# Swapping side chains on a minibinder for an N-acetyltransferase

Let's begin with a tryptophan. It sat in a loop near the end of our target, right after a phenylalanine, and carried the largest ring system a side chain can offer. The target was an N-acetyltransferase from Crocinitomicaceae, or possibly one domain of it, and the binder was a helical miniprotein of 71 residues.

Target: MDFTIRHYEASDKQGVLAVFDANCPTFFAHEERQYLESYLDNEIEIYAVIEVDGKIVGSGGVNTESTEDGKKGVISWGMIHPDFQGMKLGRKLLEWRIAQLKSIPAVTTIVVRTSQLVAAFYAKKGFVLKHVEADFWAPGFDLYDMELGIER

Starting binder: MTEEEQKLYDEYEKGFEADMRIIYGSYLEKKKKGLLSDREAQERLSEIFDEYQAVFDHAVELVEEEMERRK

Predicted complex (target, then binder):
Amino acid sequence: MDFTIRHYEASDKQGVLAVFDANCPTFFAHEERQYLESYLDNEIEIYAVIEVDGKIVGSGGVNTESTEDGKKGVISWGMIHPDFQGMKLGRKLLEWRIAQLKSIPAVTTIVVRTSQLVAAFYAKKGFVLKHVEADFWAPGFDLYDMELGIER
Amino acid sequence: MTEEEQKLYDEYEKGFEADMRIIYGSYLEKKKKGLLSDREAQERLSEIFDEYQAVFDHAVELVEEEMERRK
């Protein structure tokens, strides 16, 4: 499947919101749409859209947080239209986003908060487990705090 | 991939979807009880959902690890 990942532009907002809406109610409540709207208007640092045949079918970005030693990079608001999930678009978008963080000289670490079910995926990419909190996401679903140190 | 590996892969993907629905239900309950703000719940859901989608493309690796653990 041919697809393009490109930087988000303000004219893409409705297309991105349509992807959010398509993931309701399975993964989001429609009432939570306002948080994505605010993010798109006020909080973007680097955000991307995925296009297939001129239609937005996914989006996601990164943000940074200041630390004593530089900045931490985080993954922000990644979504794939349900009809396009399982087709490697989510993985490609994640790789694109990690590359963006690595290109920012001030970013010294990339952090993810994940679960025991997904931690092996990140470990294979070089992420190191730093903290576990039992039942953080739900009973039986633990927080795995993982970090990737960026070598320059 | 063998039929047994494909079956395990399919079960793993269904498990991810089911797990995400359990996590979502837990956050709806916490929001209803006032234990979590709407914004905090959405941030947590978006974060774990993002990772769910990315890991689908690596489900083969997760199946291989599970098969290794079963030896």

That tryptophan was the target's W137. Keep in mind that every structure and binding outcome here came from a model, and none was measured.

A script chose the swaps, and each mutant was built on the best design so far, which I'll call the template. The first template was the starting binder. It could not be placed reliably on the target, so its residues had no known partners.

## R39->N and Y52->H

We began in the binder's second helix, where R39->N removed a positive charge and Y52->H shrank an aromatic ring. Predicted affinity was lower. The mutant could not be placed reliably either, so no contacts explained the loss, and the template stayed.

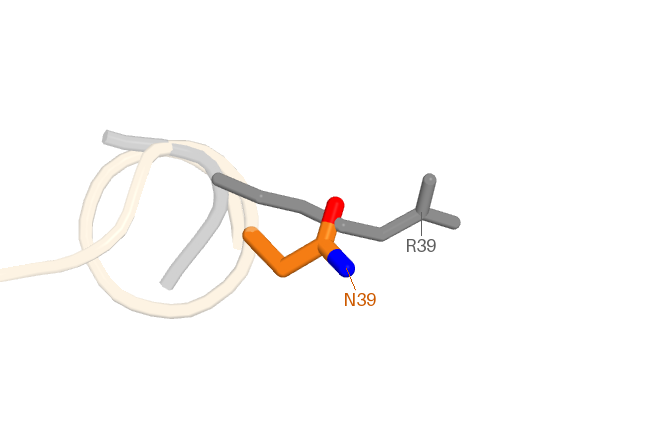
R39->N with the old binder laid onto the new pose, the old side chain gray and the new one orange; target residues, blue in these close-ups, are too distant to be drawn. Only one of the repeated predictions is pictured each time, with dashes for its possible hydrogen bonds; the description keeps to bonds found in a majority of the models.

## R39->L and I48->N

In the same helix, R39->L made a charged position greasy, while I48->N made a greasy one polar. Predicted binding was weaker. Losing isoleucine's hydrophobic surface may have mattered, but the pose was uncertain and the swaps came together.

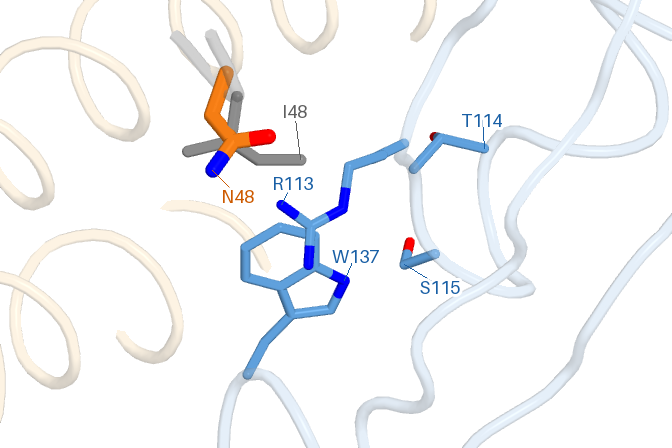
I48->N, with the target's R113, T114, S115 and W137.

## F49->E and L62->I

F49->E replaced a ring in the second helix with an acid, and L62->I moved a branch closer to the backbone. The pair was predicted to weaken binding. Burying a charge is costly, though without a dependable pose I can't say that happened here.

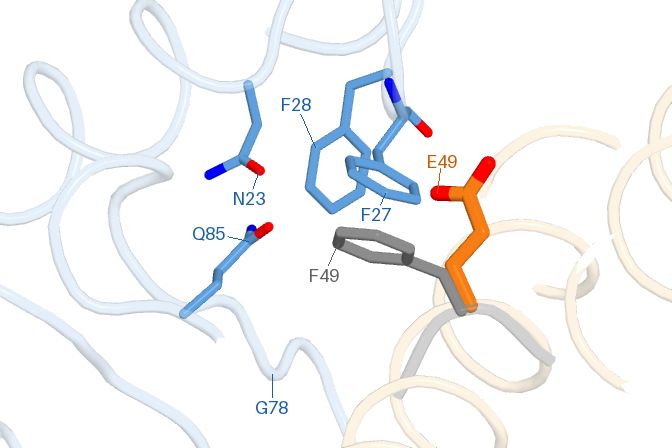
F49->E, with the target's N23, F27, F28, G78 and Q85.

## Y12->I and I22->Y

Over in the binder's first helix, Y12->I and I22->Y effectively exchanged a tyrosine and an isoleucine. The result was a predicted loss. Placement remained uncertain, leaving the cause open.

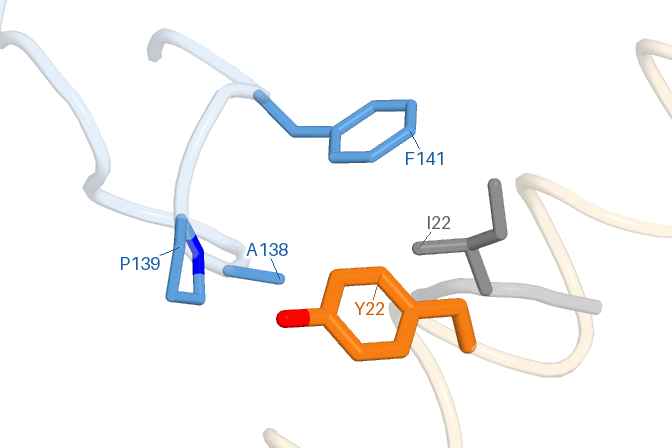
I22->Y, with the target's A138, P139 and F141.

## S46->N and E65->S

Back in the second helix, S46->N enlarged a small polar residue and E65->S removed an acid. Predicted affinity came out lower. Both newcomers are mediocre helix formers, but there was no trustworthy interface to inspect.

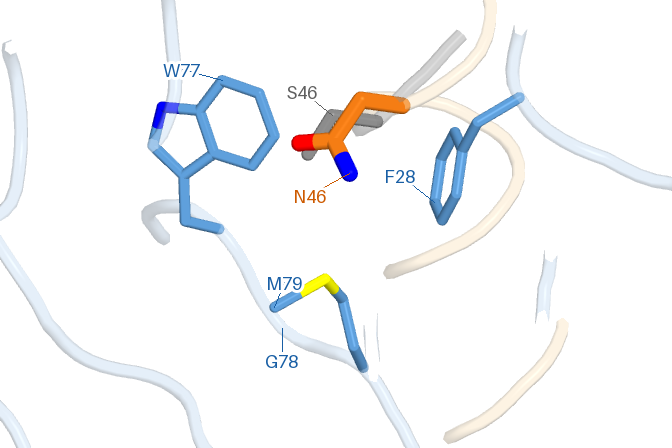
S46->N, with the target's F28, W77, G78 and M79.

## E61->Q and E65->Q

Near the end of that helix, E61->Q and E65->Q turned two acids into amides, keeping their shape and removing their charge. Predicted binding was weaker. That hinted at a use for negative charge here, though no settled pose backed it up.

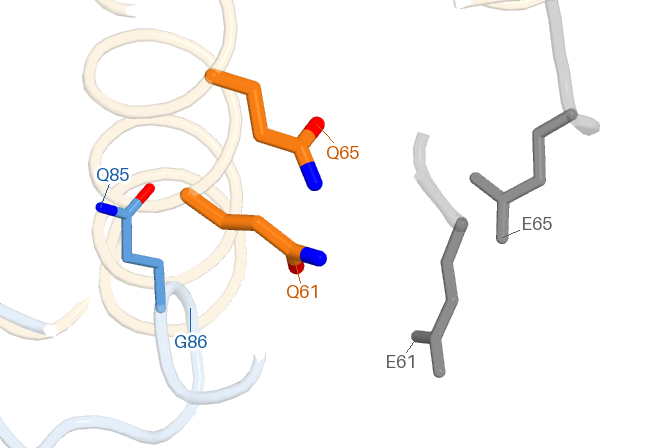
E61->Q and E65->Q with the old binder laid onto the new pose, beside the target's Q85 and G86.

## E61->A

On its own, E61->A trimmed one of those acids to a methyl group. This was predicted to weaken binding. Alanine suits helices, so poor helix formation seemed an unlikely cause, and the uncertain pose offered no other.

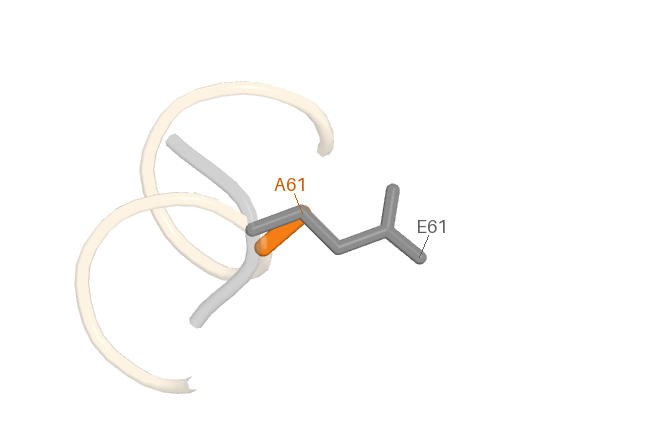
E61->A with the old binder laid onto the new pose and no target residue near enough to draw.

## D38->M and E61->T

D38->M and E61->T removed an acid from each end of the second helix. Predicted affinity was lower than the template's. With placement unresolved, neither swap could be singled out.

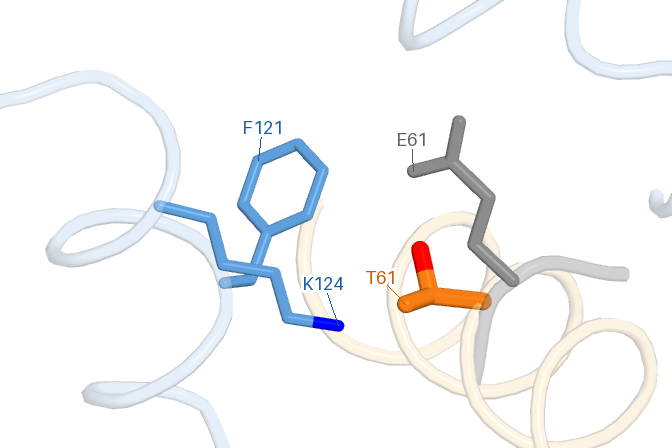
E61->T with the old binder laid onto the new pose, beside the target's F121 and K124.

## E65->K

E65->K reversed a charge late in the second helix, and the model returned a predicted loss. Every mutant lacking this acid had fared worse, suggesting that its charge helped, although no reliable contacts showed how.

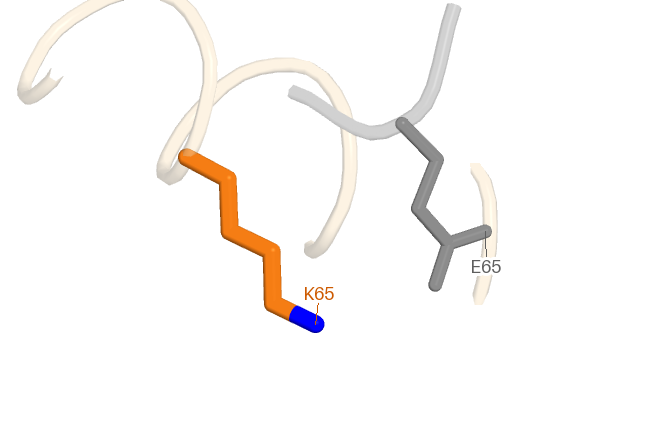
E65->K with the old binder laid onto the new pose and no target residue within drawing range.

## Y12->F and Q53->R

Y12->F took a hydroxyl from the first helix, and Q53->R added a positive charge to the second. Predicted binding was weaker. The pose was too doubtful to say why.

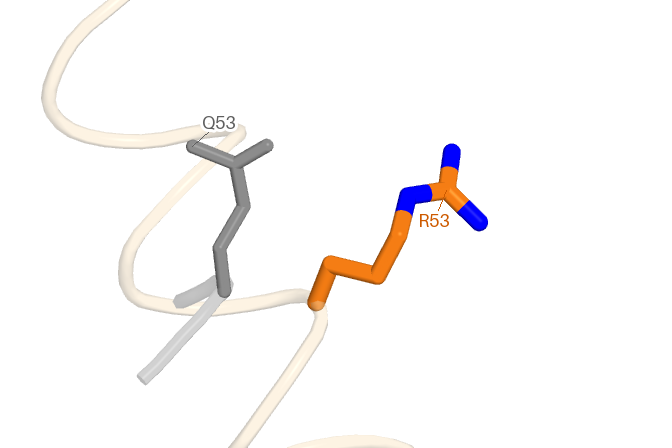
Q53->R with the old binder laid onto the new pose and no target residue close enough to show.

## D57->I and L62->E

Within the second helix, D57->I traded an acid for a hydrophobic residue and L62->E did the reverse. Together they were predicted to weaken binding. No dependable contacts emerged, and the starting binder remained the template.

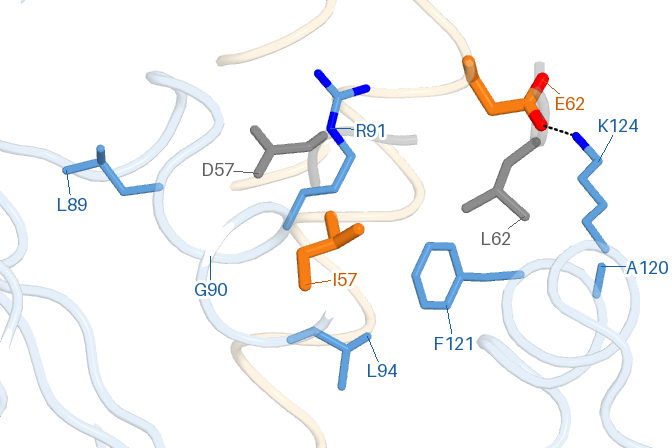
D57->I and L62->E, with target residues including G90, R91, F121 and K124.

## E51->R

E51->R reversed a charge midway along the second helix, where the glutamate had no known partner. The outcome was a large predicted gain.

Now we had an interface to read. The binder's R51 hydrogen-bonded to the backbone of the target's R113, lay against T114 and Y122, and also hydrogen-bonded to Y122. My inference is that this spot tolerated an acid poorly and suited a long side chain that could lie along its surface. This mutant became the template.

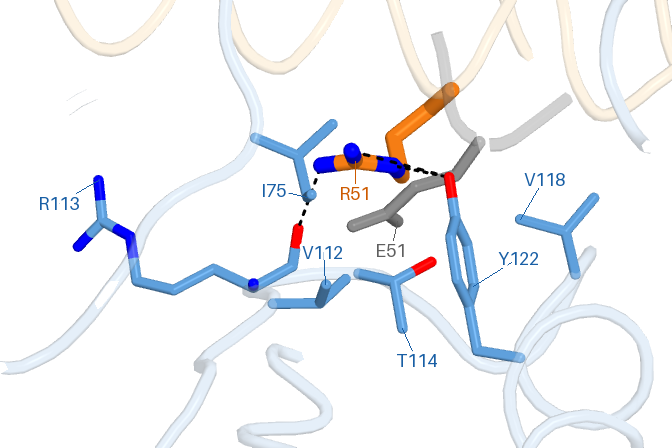
E51->R, with target residues including R113, T114, V118 and Y122.

## K30->S and E61->G

Next came K30->S in the first helix and E61->G in the second. The lysine had hydrogen-bonded to the backbone of the target's F136. The glutamate had formed salt bridges with the target's R91 and K124 and rested against F121.

Predicted affinity was essentially unchanged. S30 kept no steady contact, and G61 only grazed the target's K124. The binder's R51 left Y122 for W137, while its Q53 and V55 met the target's G78 and V118. Those shifts may have offset the losses. Earlier mutants lacking E61 had fared worse, so its value seemed to depend on context. We kept the template.

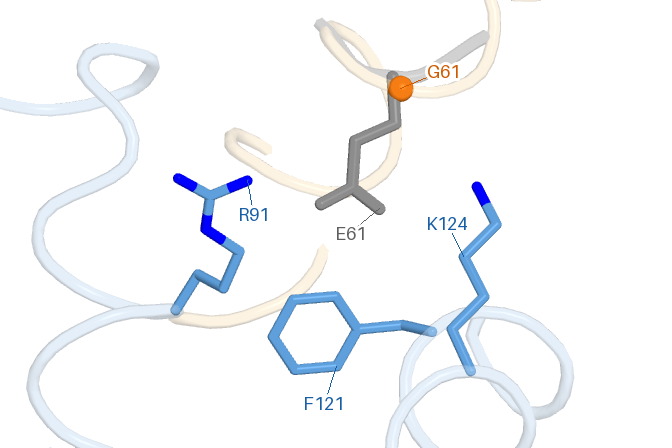
E61->G, with the target's R91, F121 and K124.

## D57->Y

D57->Y put a bulky ring in the second helix. The aspartate had hydrogen-bonded to the backbone of the target's K88, G90 and R91, and touched K88 and F121.

Predicted binding was far weaker. The tyrosine lay against G90 and F121 without those hydrogen bonds, and the binder's Q53 lost its bond to the target's Q85. Backbone NH groups where a loop enters a helix welcome a small carboxylate, and tyrosine probably could not stand in. The earlier mutant carrying D57->I fitted that reading. The template stayed.

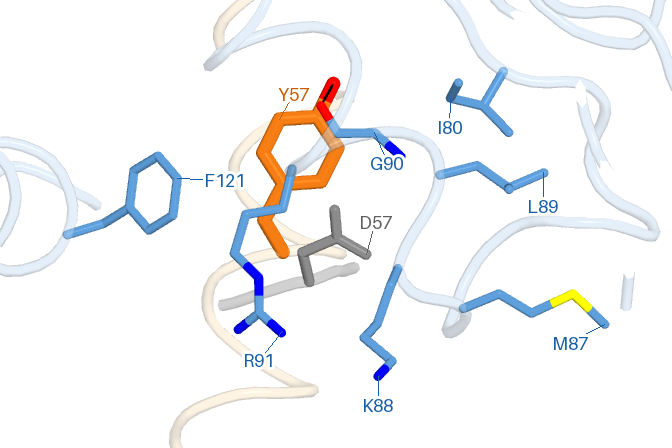
D57->Y, with target residues including K88, G90, R91 and F121.

## E17->L

In the first helix, E17->L replaced an acid that had only brushed the target's T26 and F27. The predicted loss was large.

The leucine did settle against F27, as did the binder's F16, and the binder's R39 and Q42 reached the target's Y35 and E32. But the binder's R21 lost its packing with F27, and its Y24 came away from both F27 and F28. The new contact seemed to displace more useful ones, so this swap was dropped.

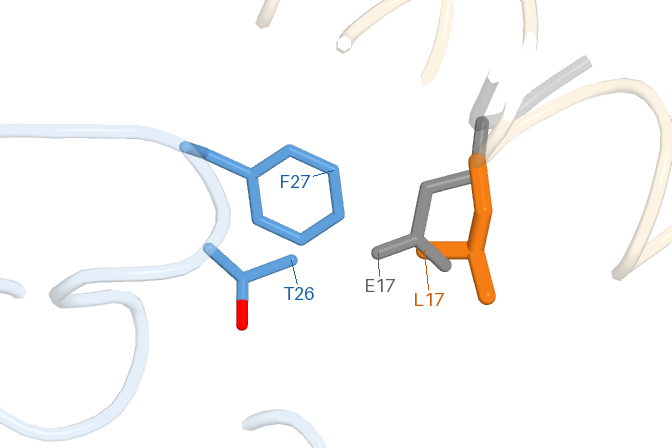
E17->L, with the target's T26 and F27.

## R51->M and V55->S

R51->M and V55->S sat a turn apart in the second helix. The arginine had hydrogen-bonded to the target's R113 backbone and to Y122, and leaned on T114 and Y122. The valine had only skimmed the target's V118.

Predicted affinity was higher. M51 nestled against T114, S115 and the tryptophan we began with, W137, while S55 still skimmed V118. The binder's L45, I48 and D50 gained contacts with the target's F28, W137 and I75, respectively. Its Q53 left the target's M79, and its D57 lost the bond to K88.

Methionine is long and flexible like arginine, so I suspect position 51 needed reach and no acid, with positive charge optional. Neither swap was tested alone, so they shared the credit, and both entered the template.

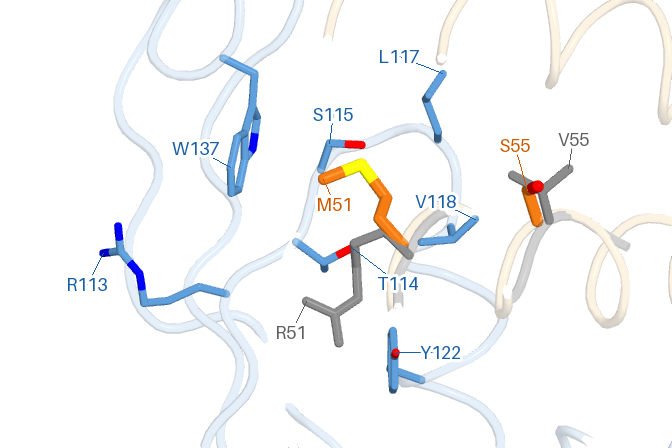
R51->M and V55->S, with target residues including T114, S115, V118 and W137.

## R21->Y and F49->L

R21->Y changed a first-helix arginine that had touched the target's F27 and hydrogen-bonded to the T26 backbone. F49->L changed a second-helix ring seated among the target's F20, F28, W77 and M79.

Predicted binding held about level. Y21 kept F27 but lost the hydrogen bond, and L49 kept all of the ring's partners. The binder's F16 replaced its M20 against the target's L117, and its R44 left W137. The pocket around position 49 apparently accepted either hydrophobic residue, consistent with the earlier predicted loss when F49->E was included. The template stood.

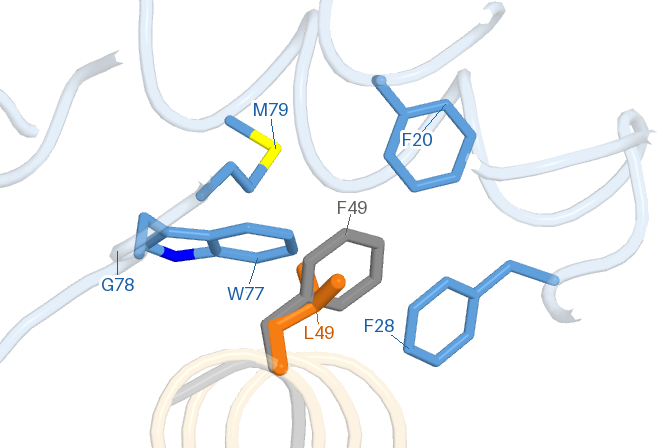
F49->L, with the target's F20, F28, W77, G78 and M79.

## D50->Y

D50->Y replaced a second-helix acid that had touched the target's I75, hydrogen-bonded to the backbone of W77 and G78, and formed a salt bridge with R97.

Predicted affinity was about the same. Y50 kept I75 and hydrogen-bonded to the target's R113 backbone instead. The binder's F16, F49 and Q53 picked up the target's L117, N23 and M79, while its A54, D57 and E64 lost contacts with Y122, G90 and R91. Gains and losses plausibly cancelled, and the template was kept.

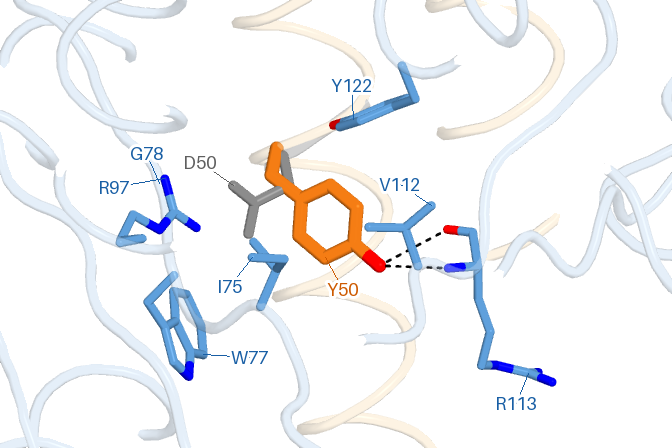
D50->Y, with target residues including I75, W77, R97 and R113.

## The design with E51->M and V55->S

The best design overall differed from the start only by E51->M, reached by way of arginine, and V55->S. Its predicted binding was far stronger, and its interface was modelled with confidence.

Final binder: MTEEEQKLYDEYEKGFEADMRIIYGSYLEKKKKGLLSDREAQERLSEIFDMYQASFDHAVELVEEEMERRK

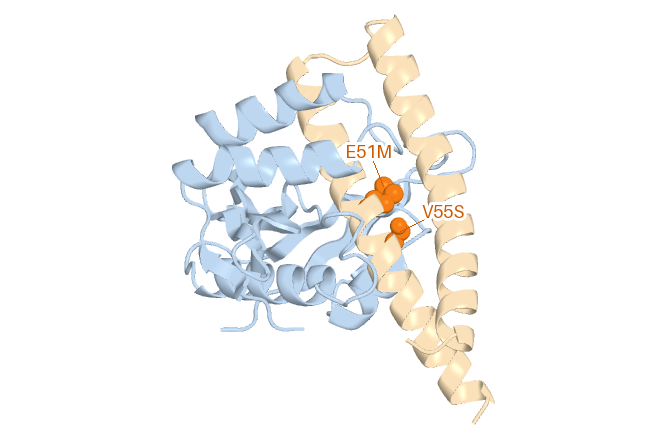
The whole final complex, with the target pale blue, the binder pale orange and side chains that differ from the start as orange spheres.

So what did this target want? The predictions favored a long, non-acidic side chain at binder position 51, with methionine reaching the target's T114, S115 and W137 and serine accompanying it at 55. They also favored aspartate at 57, beside the target's G90.

Around these, the model placed the binder's I23 and I48 on W137, and its Y24, L45 and Y52 on F28. Position 49 took phenylalanine or leucine, and position 50 aspartate or tyrosine. The binder's E61, E64 and E65 faced the target's basic K88, R91 and K124, though E61 could go, together with K30, at no clear predicted cost.

The predictions argued against glutamate at 51, a bulky ring at 57 and leucine at 17. Above all, they favored preserving the backbone hydrogen bonds around the target's G90 and the packing on its F27 and F28.